Q: How does an antibody hold on to a surface crowded with acidic side chains, when burying those charges means stripping away their water?

A: It has to offer opposite charges or hydrogen bonds in exchange. That is the problem posed by this site on a sulfurtransferase TusA family protein from Halocatena marina. Every structure here, and every gain, loss or tie, is computed rather than measured.

Q: The target sequence is: MTTHKTAEVLDTTGQNCPMPVVKTKQTIDQLEEGAILEVLATDPGSMSDLAGWAAATSDVELIEQDERSEIFTHYVRKTDS

The starting antibody Fv is: VH: QVQLVQSGAEVKKPGSSVKVSCKASGGSISRLLISWVRQAPGQGLEWMGWIMLNKGQTNYAQKFQGRVIITADESSNTAYMELNSLKSEDTAVYYCAKAAVTWSANRDEILSFYLDIWGQGTMVTVSS VL: DIVLTQTPLSLPVSLGDQASISCRSSQSLVDSNGYTFLHWYLQKPGQSPKLLIYKVSNRDSGVPDRFSGSGSGTDFTLKISRVEAEDLGVYFCSQTTKSGTSTFGAGTKLELK

Co-folded model of the target and the binder:
Amino acid sequence: MTTHKTAEVLDTTGQNCPMPVVKTKQTIDQLEEGAILEVLATDPGSMSDLAGWAAATSDVELIEQDERSEIFTHYVRKTDS
Amino acid sequence: QVQLVQSGAEVKKPGSSVKVSCKASGGSISRLLISWVRQAPGQGLEWMGWIMLNKGQTNYAQKFQGRVIITADESSNTAYMELNSLKSEDTAVYYCAKAAVTWSANRDEILSFYLDIWGQGTMVTVSS
Amino acid sequence: DIVLTQTPLSLPVSLGDQASISCRSSQSLVDSNGYTFLHWYLQKPGQSPKLLIYKVSNRDSGVPDRFSGSGSGTDFTLKISRVEAEDLGVYFCSQTTKSGTSTFGAGTKLELK
Repeated sequence: MTTHKTAEVLDTTGQNCPMPVVKTKQTIDQLEEGAILEVLATDPGSMSDLAGWAAATSDVELIEQDERSEIFTHYVRKTDS
Repeated sequence: QVQLVQSGAEVKKPGSSVKVSCKASGGSISRLLISWVRQAPGQGLEWMGWIMLNKGQTNYAQKFQGRVIITADESSNTAYMELNSLKSEDTAVYYCAKAAVTWSANRDEILSFYLDIWGQGTMVTVSS
Repeated sequence: DIVLTQTPLSLPVSLGDQASISCRSSQSLVDSNGYTFLHWYLQKPGQSPKLLIYKVSNRDSGVPDRFSGSGSGTDFTLKISRVEAEDLGVYFCSQTTKSGTSTFGAGTKLELK
């Protein structure tokens, strides 16, 4: 695999904390183990919020975070629960 | 949208230094990763280094380590590239560019970047 | 340093042709997390370079879908399905692996026959 292959794109642009985390949790709970969720956000607080949430959550892994202008993209993998 | 406007062309003698400016608008220089790339006449692109002011970080290509100093000034919203001990082979167009950044999961490490907005370029000619 | 070798260095075409540009890396561009940071830039005559494709296959905003990027490991390809006059210029591949550094290929000039 040479790039991220995402199972789904979740658009949370325009939404402020904590909504990117809340929606990410809701969406990834519905995905199969190994799936990668691409989360789009415009709130810069999403960078630390998703990192903190993923670090505290045993069945997810934050793979990387892209920052381009005012768009933040978070790649979250569903792992074993 | 971010725009980058660079200082004008310069003619320099071998052994001297040049400092090229890159003024940002539409965004704060302190939040941007600004990279410098040069292009000798008729040649390809050569990455020189980058700065990210709000992280207090710089990174230089090994070829330019010790000769290049990249800085930024938040109050003027301007990044600078200084190249010392100029030689004729340093004759080139020097570009600044803003990056899109890929961060590691813990956000203390830049994993990768790509250059999405470029300045107009600054011709630096080194001749005796 | 990671060396990127582009072929061909010059690609003469007629408008409407399909074009294919190769970029080969001296080392695998897949990092320890499985990511590949290979990008393509287009420099039109007299202009600054502009981002075309990032992370192998993602078109930048406003880039027509006739452009596609593909590849893995050490071998990458940029294809243009139908060349238009606005596509002429020099194409550079670039890598930015996990070290936070970058190198460029030597460029491929797409020009009219």

How are the residues numbered, and how does the pair fit together?

A: Numbering runs sequentially along each chain, with no antibody scheme. The starting design has no reliably predicted placement on the target. Each variant is compared with its parent, the best design so far.

Q: Is the light Asp60Tyr variant a stronger binder?

A: No, it is predicted to be weaker. An acid in CDR-L2 becomes an aromatic residue, but neither version docks convincingly, so contacts cannot explain the decline. The parent stays.

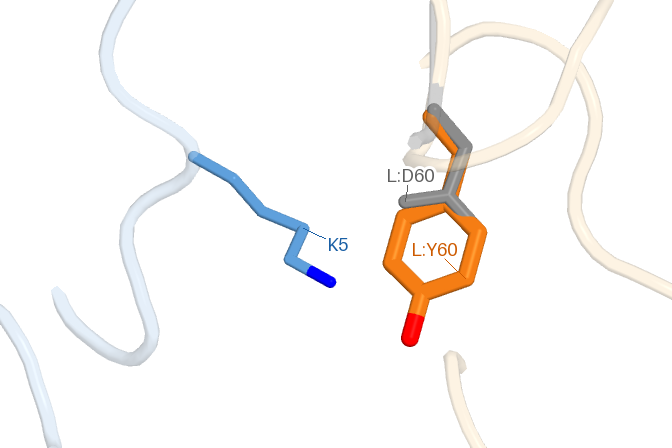
Light Asp60Tyr near target Lys5, with the parent laid onto the new pose, the old side chain in gray, the new in orange and target residues in blue. These views use one predicted model apiece and draw its polar contacts as dashes; the text follows the consensus of the predictions, so the two can differ.

Q: Is complex formation favoured or disfavoured by heavy Tyr114Asp?

A: Favoured, in the prediction. The previously unsettled antibody now has a defined pose, in which this CDR-H3 aspartate forms a salt bridge with target Arg68. Pairing with a positive charge amid so many acids plausibly anchors the loop. This variant becomes the parent.

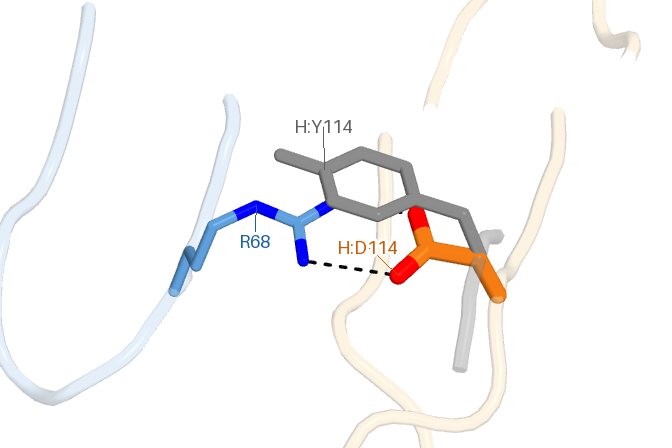
Heavy Tyr114Asp with target Arg68.

Q: Should I expect heavy Asp116His to boost binding?

A: No, expect a decline, and the edit is dropped. Either side chain at this CDR-H3 position only grazes target Arg68 and Ser69. Losing an acid near that arginine may be the cost, despite a new salt bridge between heavy Lys98 and target Glu67.

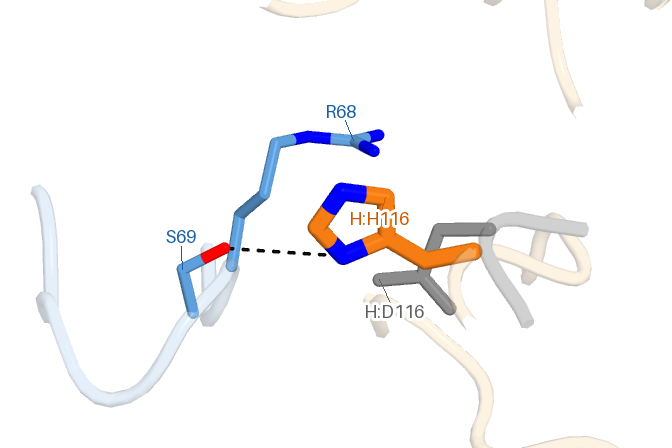
Heavy Asp116His with target Arg68 and Ser69.

Q: Is heavy Arg31Lys/light Lys55Arg tolerated without loss of affinity?

A: No, predicted affinity falls sharply. In the parent, heavy Arg31 in CDR-H1 forms a salt bridge with target Glu67, and light Lys55 in CDR-L2 with target Asp66. The swaps preserve charge, yet the pose becomes uncertain. Reach and shape may matter, though neither edit can be blamed alone. Both are discarded.

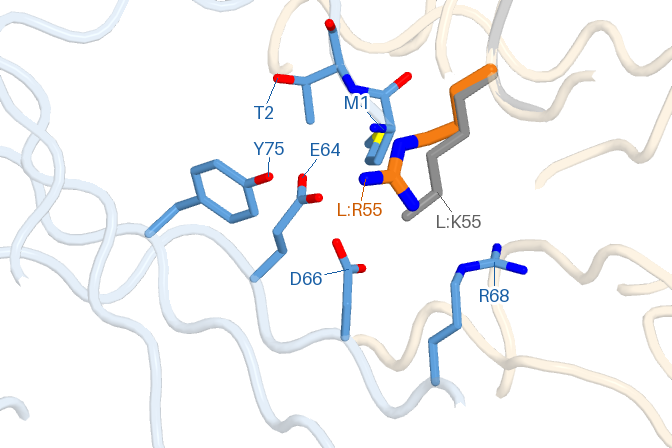
Light Lys55Arg, laid onto the parent's pose, near target Glu64, Asp66 and Arg68.

Q: True or false: compared with the parent, light Tyr54Lys changes binding very little.

A: False; modelled binding deteriorates greatly. This framework tyrosine rests against target Arg68, and with lysine no dependable pose remains. An aromatic face suits arginine's flat, charged tip, which lysine would probably repel. The tyrosine stays.

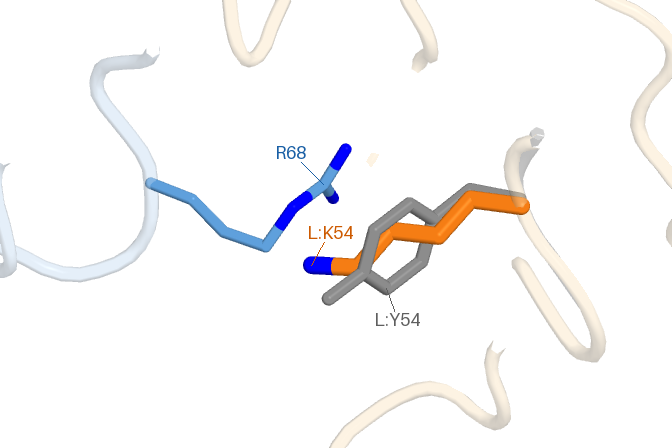
Light Tyr54Lys, laid onto the parent's pose, with target Arg68.

Q: Does heavy Leu111Gln make a stronger binder?

A: No, it is predicted to bind about as well. Leucine and glutamine alike only brush target Glu64, so polarity seems to matter little at this CDR-H3 position. The parent is unchanged.

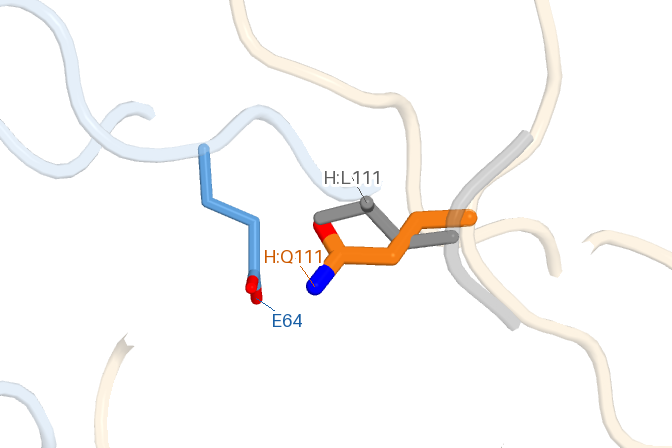
Heavy Leu111Gln with target Glu64.

Q: Does heavy Val101Ile/light Tyr35Arg favour or disfavour the complex?

A: It favours the modelled complex, and both edits carry forward. Heavy 101, in CDR-H3, keeps its main-chain hydrogen bond with the backbone of target Glu67. Light 35, in CDR-L1, trades tyrosine's packing against target His4, Ile63 and Glu64 for a salt bridge with Glu64. That charge pairing is an attractive explanation, but the isoleucine may contribute too.

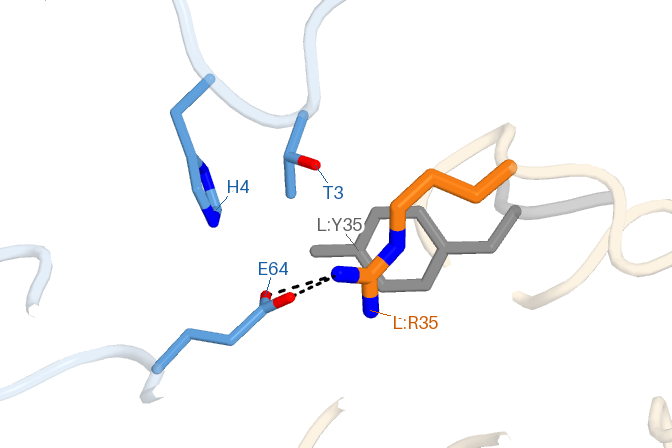
Light Tyr35Arg, with the parent laid onto the new pose, near target Thr3, His4 and Glu64.

Q: Should I expect a boost from heavy Ile101Pro/Thr102Asp?

A: No, expect a steep decline, with no trustworthy pose. Proline lacks the amide hydrogen and restricts the backbone, which could disrupt the pairing of heavy 101 with target Glu67. Heavy Thr102 lies against target Glu64 and hydrogen-bonds to Asp66, so aspartate would put an acid among acids. Either edit could be responsible, and neither is kept.

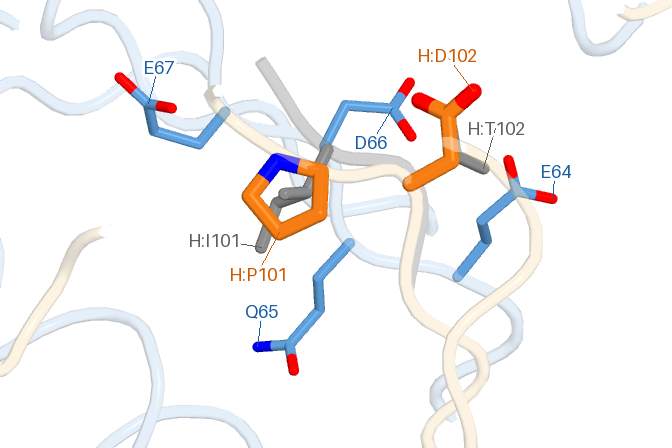
Heavy Ile101Pro/Thr102Asp, laid onto the parent's pose, beside target Glu64, Gln65, Asp66 and Glu67.

Q: Is light Tyr54Leu tolerated with affinity intact?

A: No, much of the predicted affinity is lost, so the parent stands. Leucine still touches target Arg68, and heavy Asp116 gains a salt bridge with that arginine, while heavy Thr102 loses its packing against target Glu64. These shifts hardly explain so large a drop. With lysine also faring badly, I infer that this position needs something particular to tyrosine, probably its ring.

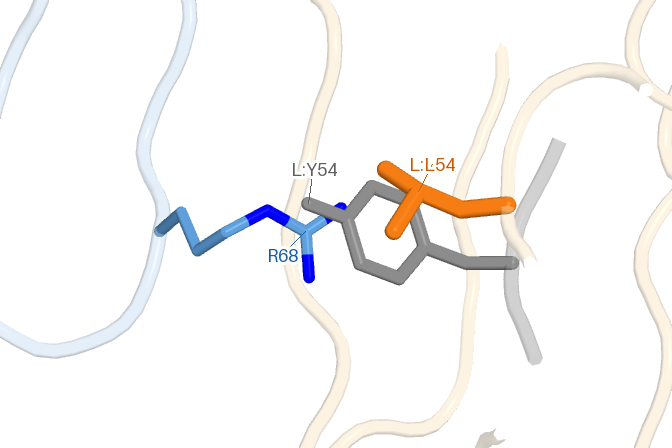
Light Tyr54Leu with target Arg68.

Q: True or false: heavy Ala105Gly changes binding very little.

A: False; computed binding improves, making this the new parent. In CDR-H3, the alanine nestles against target Leu62 and Ile63 and shares a backbone hydrogen bond with Ile63. Glycine gives up the packing and keeps the bond. Fewer contacts do not explain a gain, but removing the methyl may relieve crowding or permit a better backbone angle.

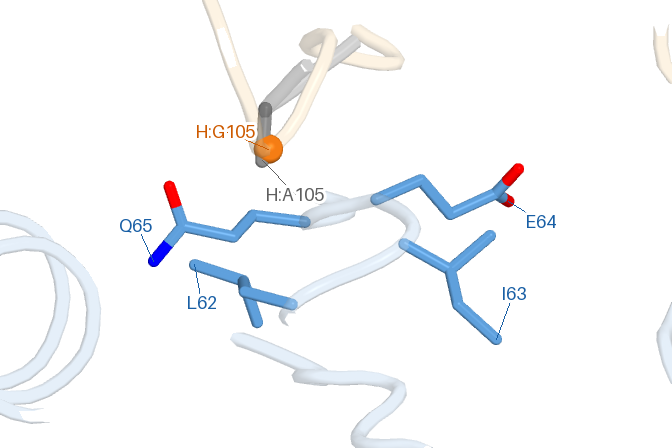
Heavy Ala105Gly beside target Leu62, Ile63, Glu64 and Gln65.

Q: Is the heavy Trp103Tyr/Asp116Glu variant a stronger binder?

A: Yes, it is predicted to be stronger, and it becomes the parent. At heavy 103 in CDR-H3, tyrosine does what tryptophan does: it lies against target Met47 and Gln65, pairs with the Gln65 backbone and hydrogen-bonds to Glu67. At heavy 116, aspartate's glancing contact with target Arg68 and Ser69 gives way to hydrogen bonds with Ser69's side chain and backbone. Glutamate's extra reach may account for the gain, but the edits are not separated.

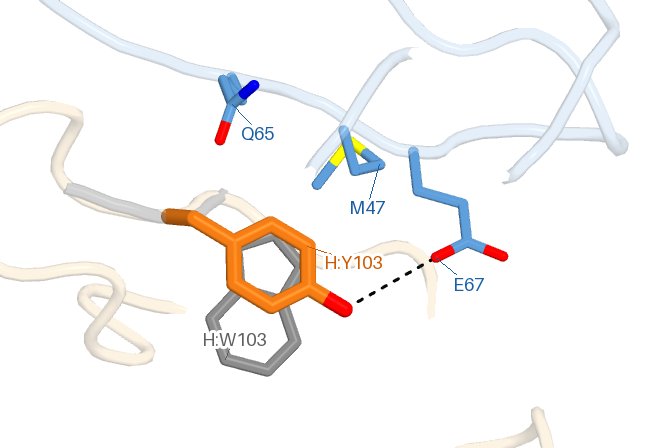
Heavy Trp103Tyr with target Met47, Gln65 and Glu67.

Q: Is complex formation favoured or disfavoured by heavy Tyr103Phe/light Ser102Met?

A: Neither; modelled formation is essentially unaffected, and the parent remains. Phenylalanine loses the hydrogen bond to target Glu67 but retains the packing on Met47 and Gln65 and the backbone bond. Light 102, in CDR-L3, has no consistent target contact as serine or methionine.

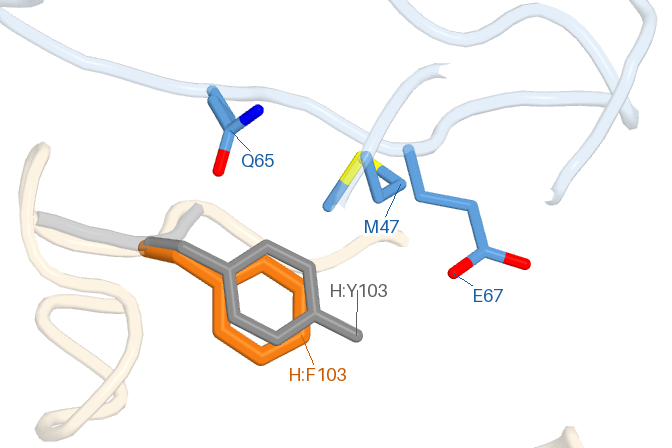
Heavy Tyr103Phe with target Met47, Gln65 and Glu67.

Q: Should I expect heavy Leu32Phe/Asn106Arg to boost binding?

A: No, expect no real change, and neither edit is adopted. Heavy 32, in CDR-H1, goes from no lasting contact to skimming target Glu70, while heavy Arg31 comes to rest on target Phe72. In CDR-H3, Asn106 grazes target Glu61 and Leu62; arginine grazes only Leu62 and forms no salt bridge. These contacts seem too peripheral to matter.

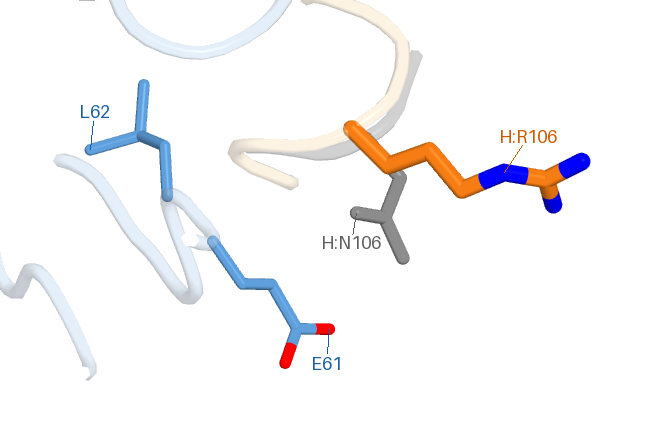
Heavy Asn106Arg with target Glu61 and Leu62.

Q: Is heavy Thr102Glu/Tyr103Asn tolerated without loss of affinity?

A: No, the predicted loss is large, and both edits are dropped. Heavy Glu102 presses its negative charge against target Asp66, where threonine offers a hydrogen bond. Heavy Asn103 keeps the backbone bond to target Gln65 but loses the ring's packing and the bond to Glu67. Light Lys55 also loses its salt bridges with target Glu64 and Asp66, though light Arg35 gains contact with target Thr3. Repulsion and the missing ring are both plausible causes.

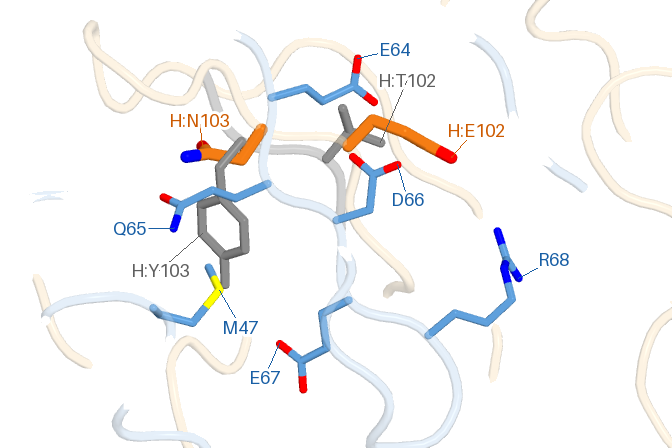
Heavy Thr102Glu/Tyr103Asn with target Met47 and the stretch from Glu64 to Arg68.

Q: True or false: heavy Tyr103Phe on its own changes binding very little.

A: True, as predicted, so tyrosine stays. The hydrogen bond to target Glu67 disappears, while the packing against Met47 and Gln65 and the backbone pairing persist. The hydroxyl therefore looks dispensable, perhaps because its bond only repays the cost of leaving water.

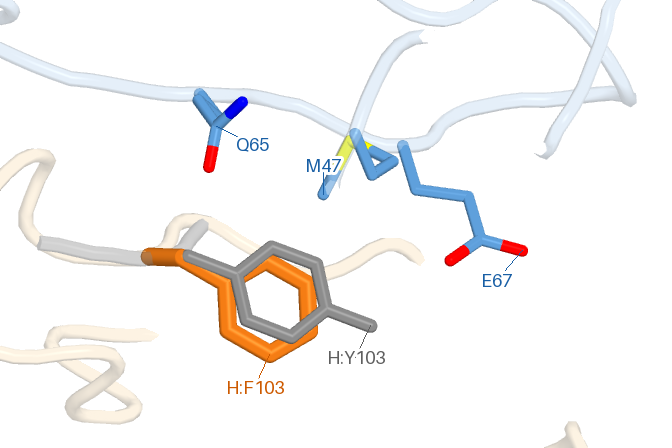
Heavy Tyr103Phe alone, with target Met47, Gln65 and Glu67.

Q: Is the heavy Ser104Thr variant a stronger binder?

A: No, its computed binding is about level with the parent, which is retained. This CDR-H3 serine lightly touches target Ile63, and threonine also brushes Gln65. Elsewhere, light Asn58 gains a hydrogen bond to target Thr2, while light Lys55 nears the like-charged target Arg68. Those shifts may be minor or may cancel.

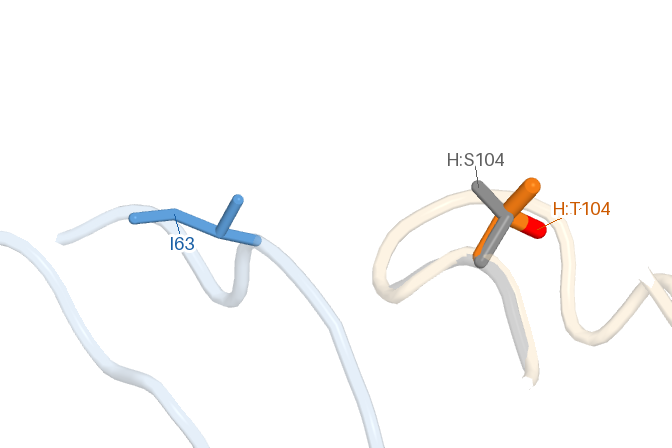
Heavy Ser104Thr with target Ile63.

Q: Does light Thr96Val favour or disfavour the complex?

A: Neither, in the prediction, and it is not kept. Swapping a hydroxyl for a methyl here in CDR-L3 probably matters little because neither residue holds a contact with the target.

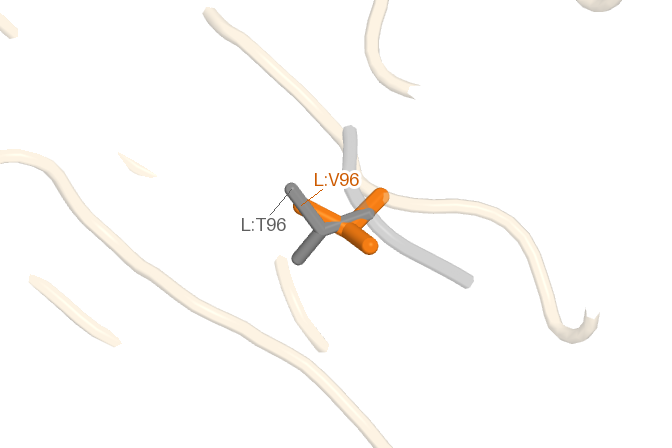
Light Thr96Val, with no target residue close enough to be drawn.

Q: Should I expect a boost from heavy Asn106Arg/light Gly100Ile?

A: No, expect about the same binding, so the parent holds. Heavy 106 loses its faint contact with target Glu61 and Leu62, and light 100, in CDR-L3, engages the target neither before nor after. An added positive charge apparently earns nothing without a partner.

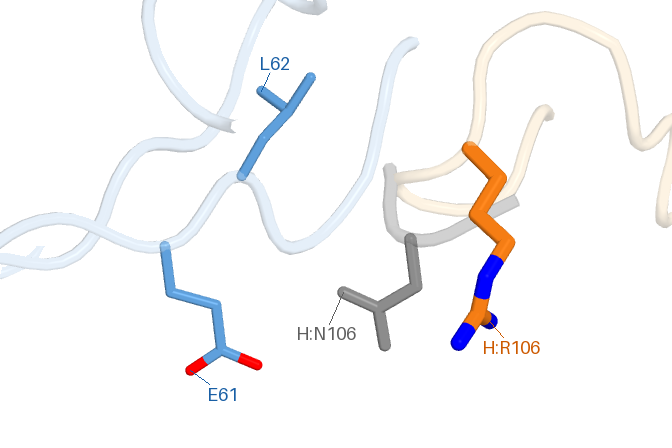
Heavy Asn106Arg near target Glu61 and Leu62.

Q: Which design is best overall?

A: The one carrying heavy Val101Ile/Trp103Tyr/Ala105Gly/Tyr114Asp/Asp116Glu and light Tyr35Arg. It is predicted to bind far better than the start, with a confidently modelled interface.

Its sequence is: VH: QVQLVQSGAEVKKPGSSVKVSCKASGGSISRLLISWVRQAPGQGLEWMGWIMLNKGQTNYAQKFQGRVIITADESSNTAYMELNSLKSEDTAVYYCAKAAITYSGNRDEILSFDLEIWGQGTMVTVSS VL: DIVLTQTPLSLPVSLGDQASISCRSSQSLVDSNGRTFLHWYLQKPGQSPKLLIYKVSNRDSGVPDRFSGSGSGTDFTLKISRVEAEDLGVYFCSQTTKSGTSTFGAGTKLELK

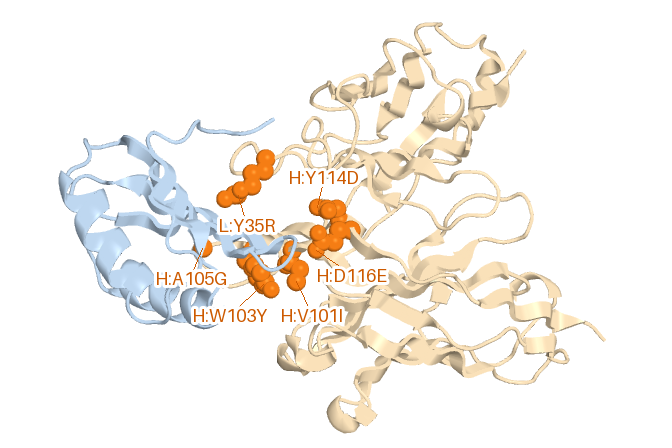
The final complex, with the target in pale blue, the antibody in pale orange and side chains that differ from the start as orange spheres.

Q: What does this target want from a binder?

A: The predictions favour a CDR-H3 that runs along the target's strand, with heavy 101, 103 and 105 bonding backbone to backbone with target Glu67, Gln65 and Ile63. They favour glycine at heavy 105, an aromatic ring at heavy 103 against target Met47 and Gln65, and a small, neutral hydrogen bonder such as threonine at heavy 102.

The favoured charges each have a partner: light Arg35 and Lys55 meet target Glu64, Lys55 also meets Asp66, and heavy Asp114 meets target Arg68. That arginine also rests against light Tyr54 and heavy Ala100. At the edges, heavy Glu116 reaches target Ser69, and heavy Arg31 now lies against target Pro44.

The predictions argue against replacing light Tyr54 with lysine or leucine, and against histidine at heavy 116. On the weaker evidence of paired edits, they also discourage proline at heavy 101, acids at heavy 102, losing the ring at heavy 103, and treating lysine and arginine as interchangeable at heavy 31 and light 55. Edits at the fringe of the interface or in CDR-L3 offer little predicted gain.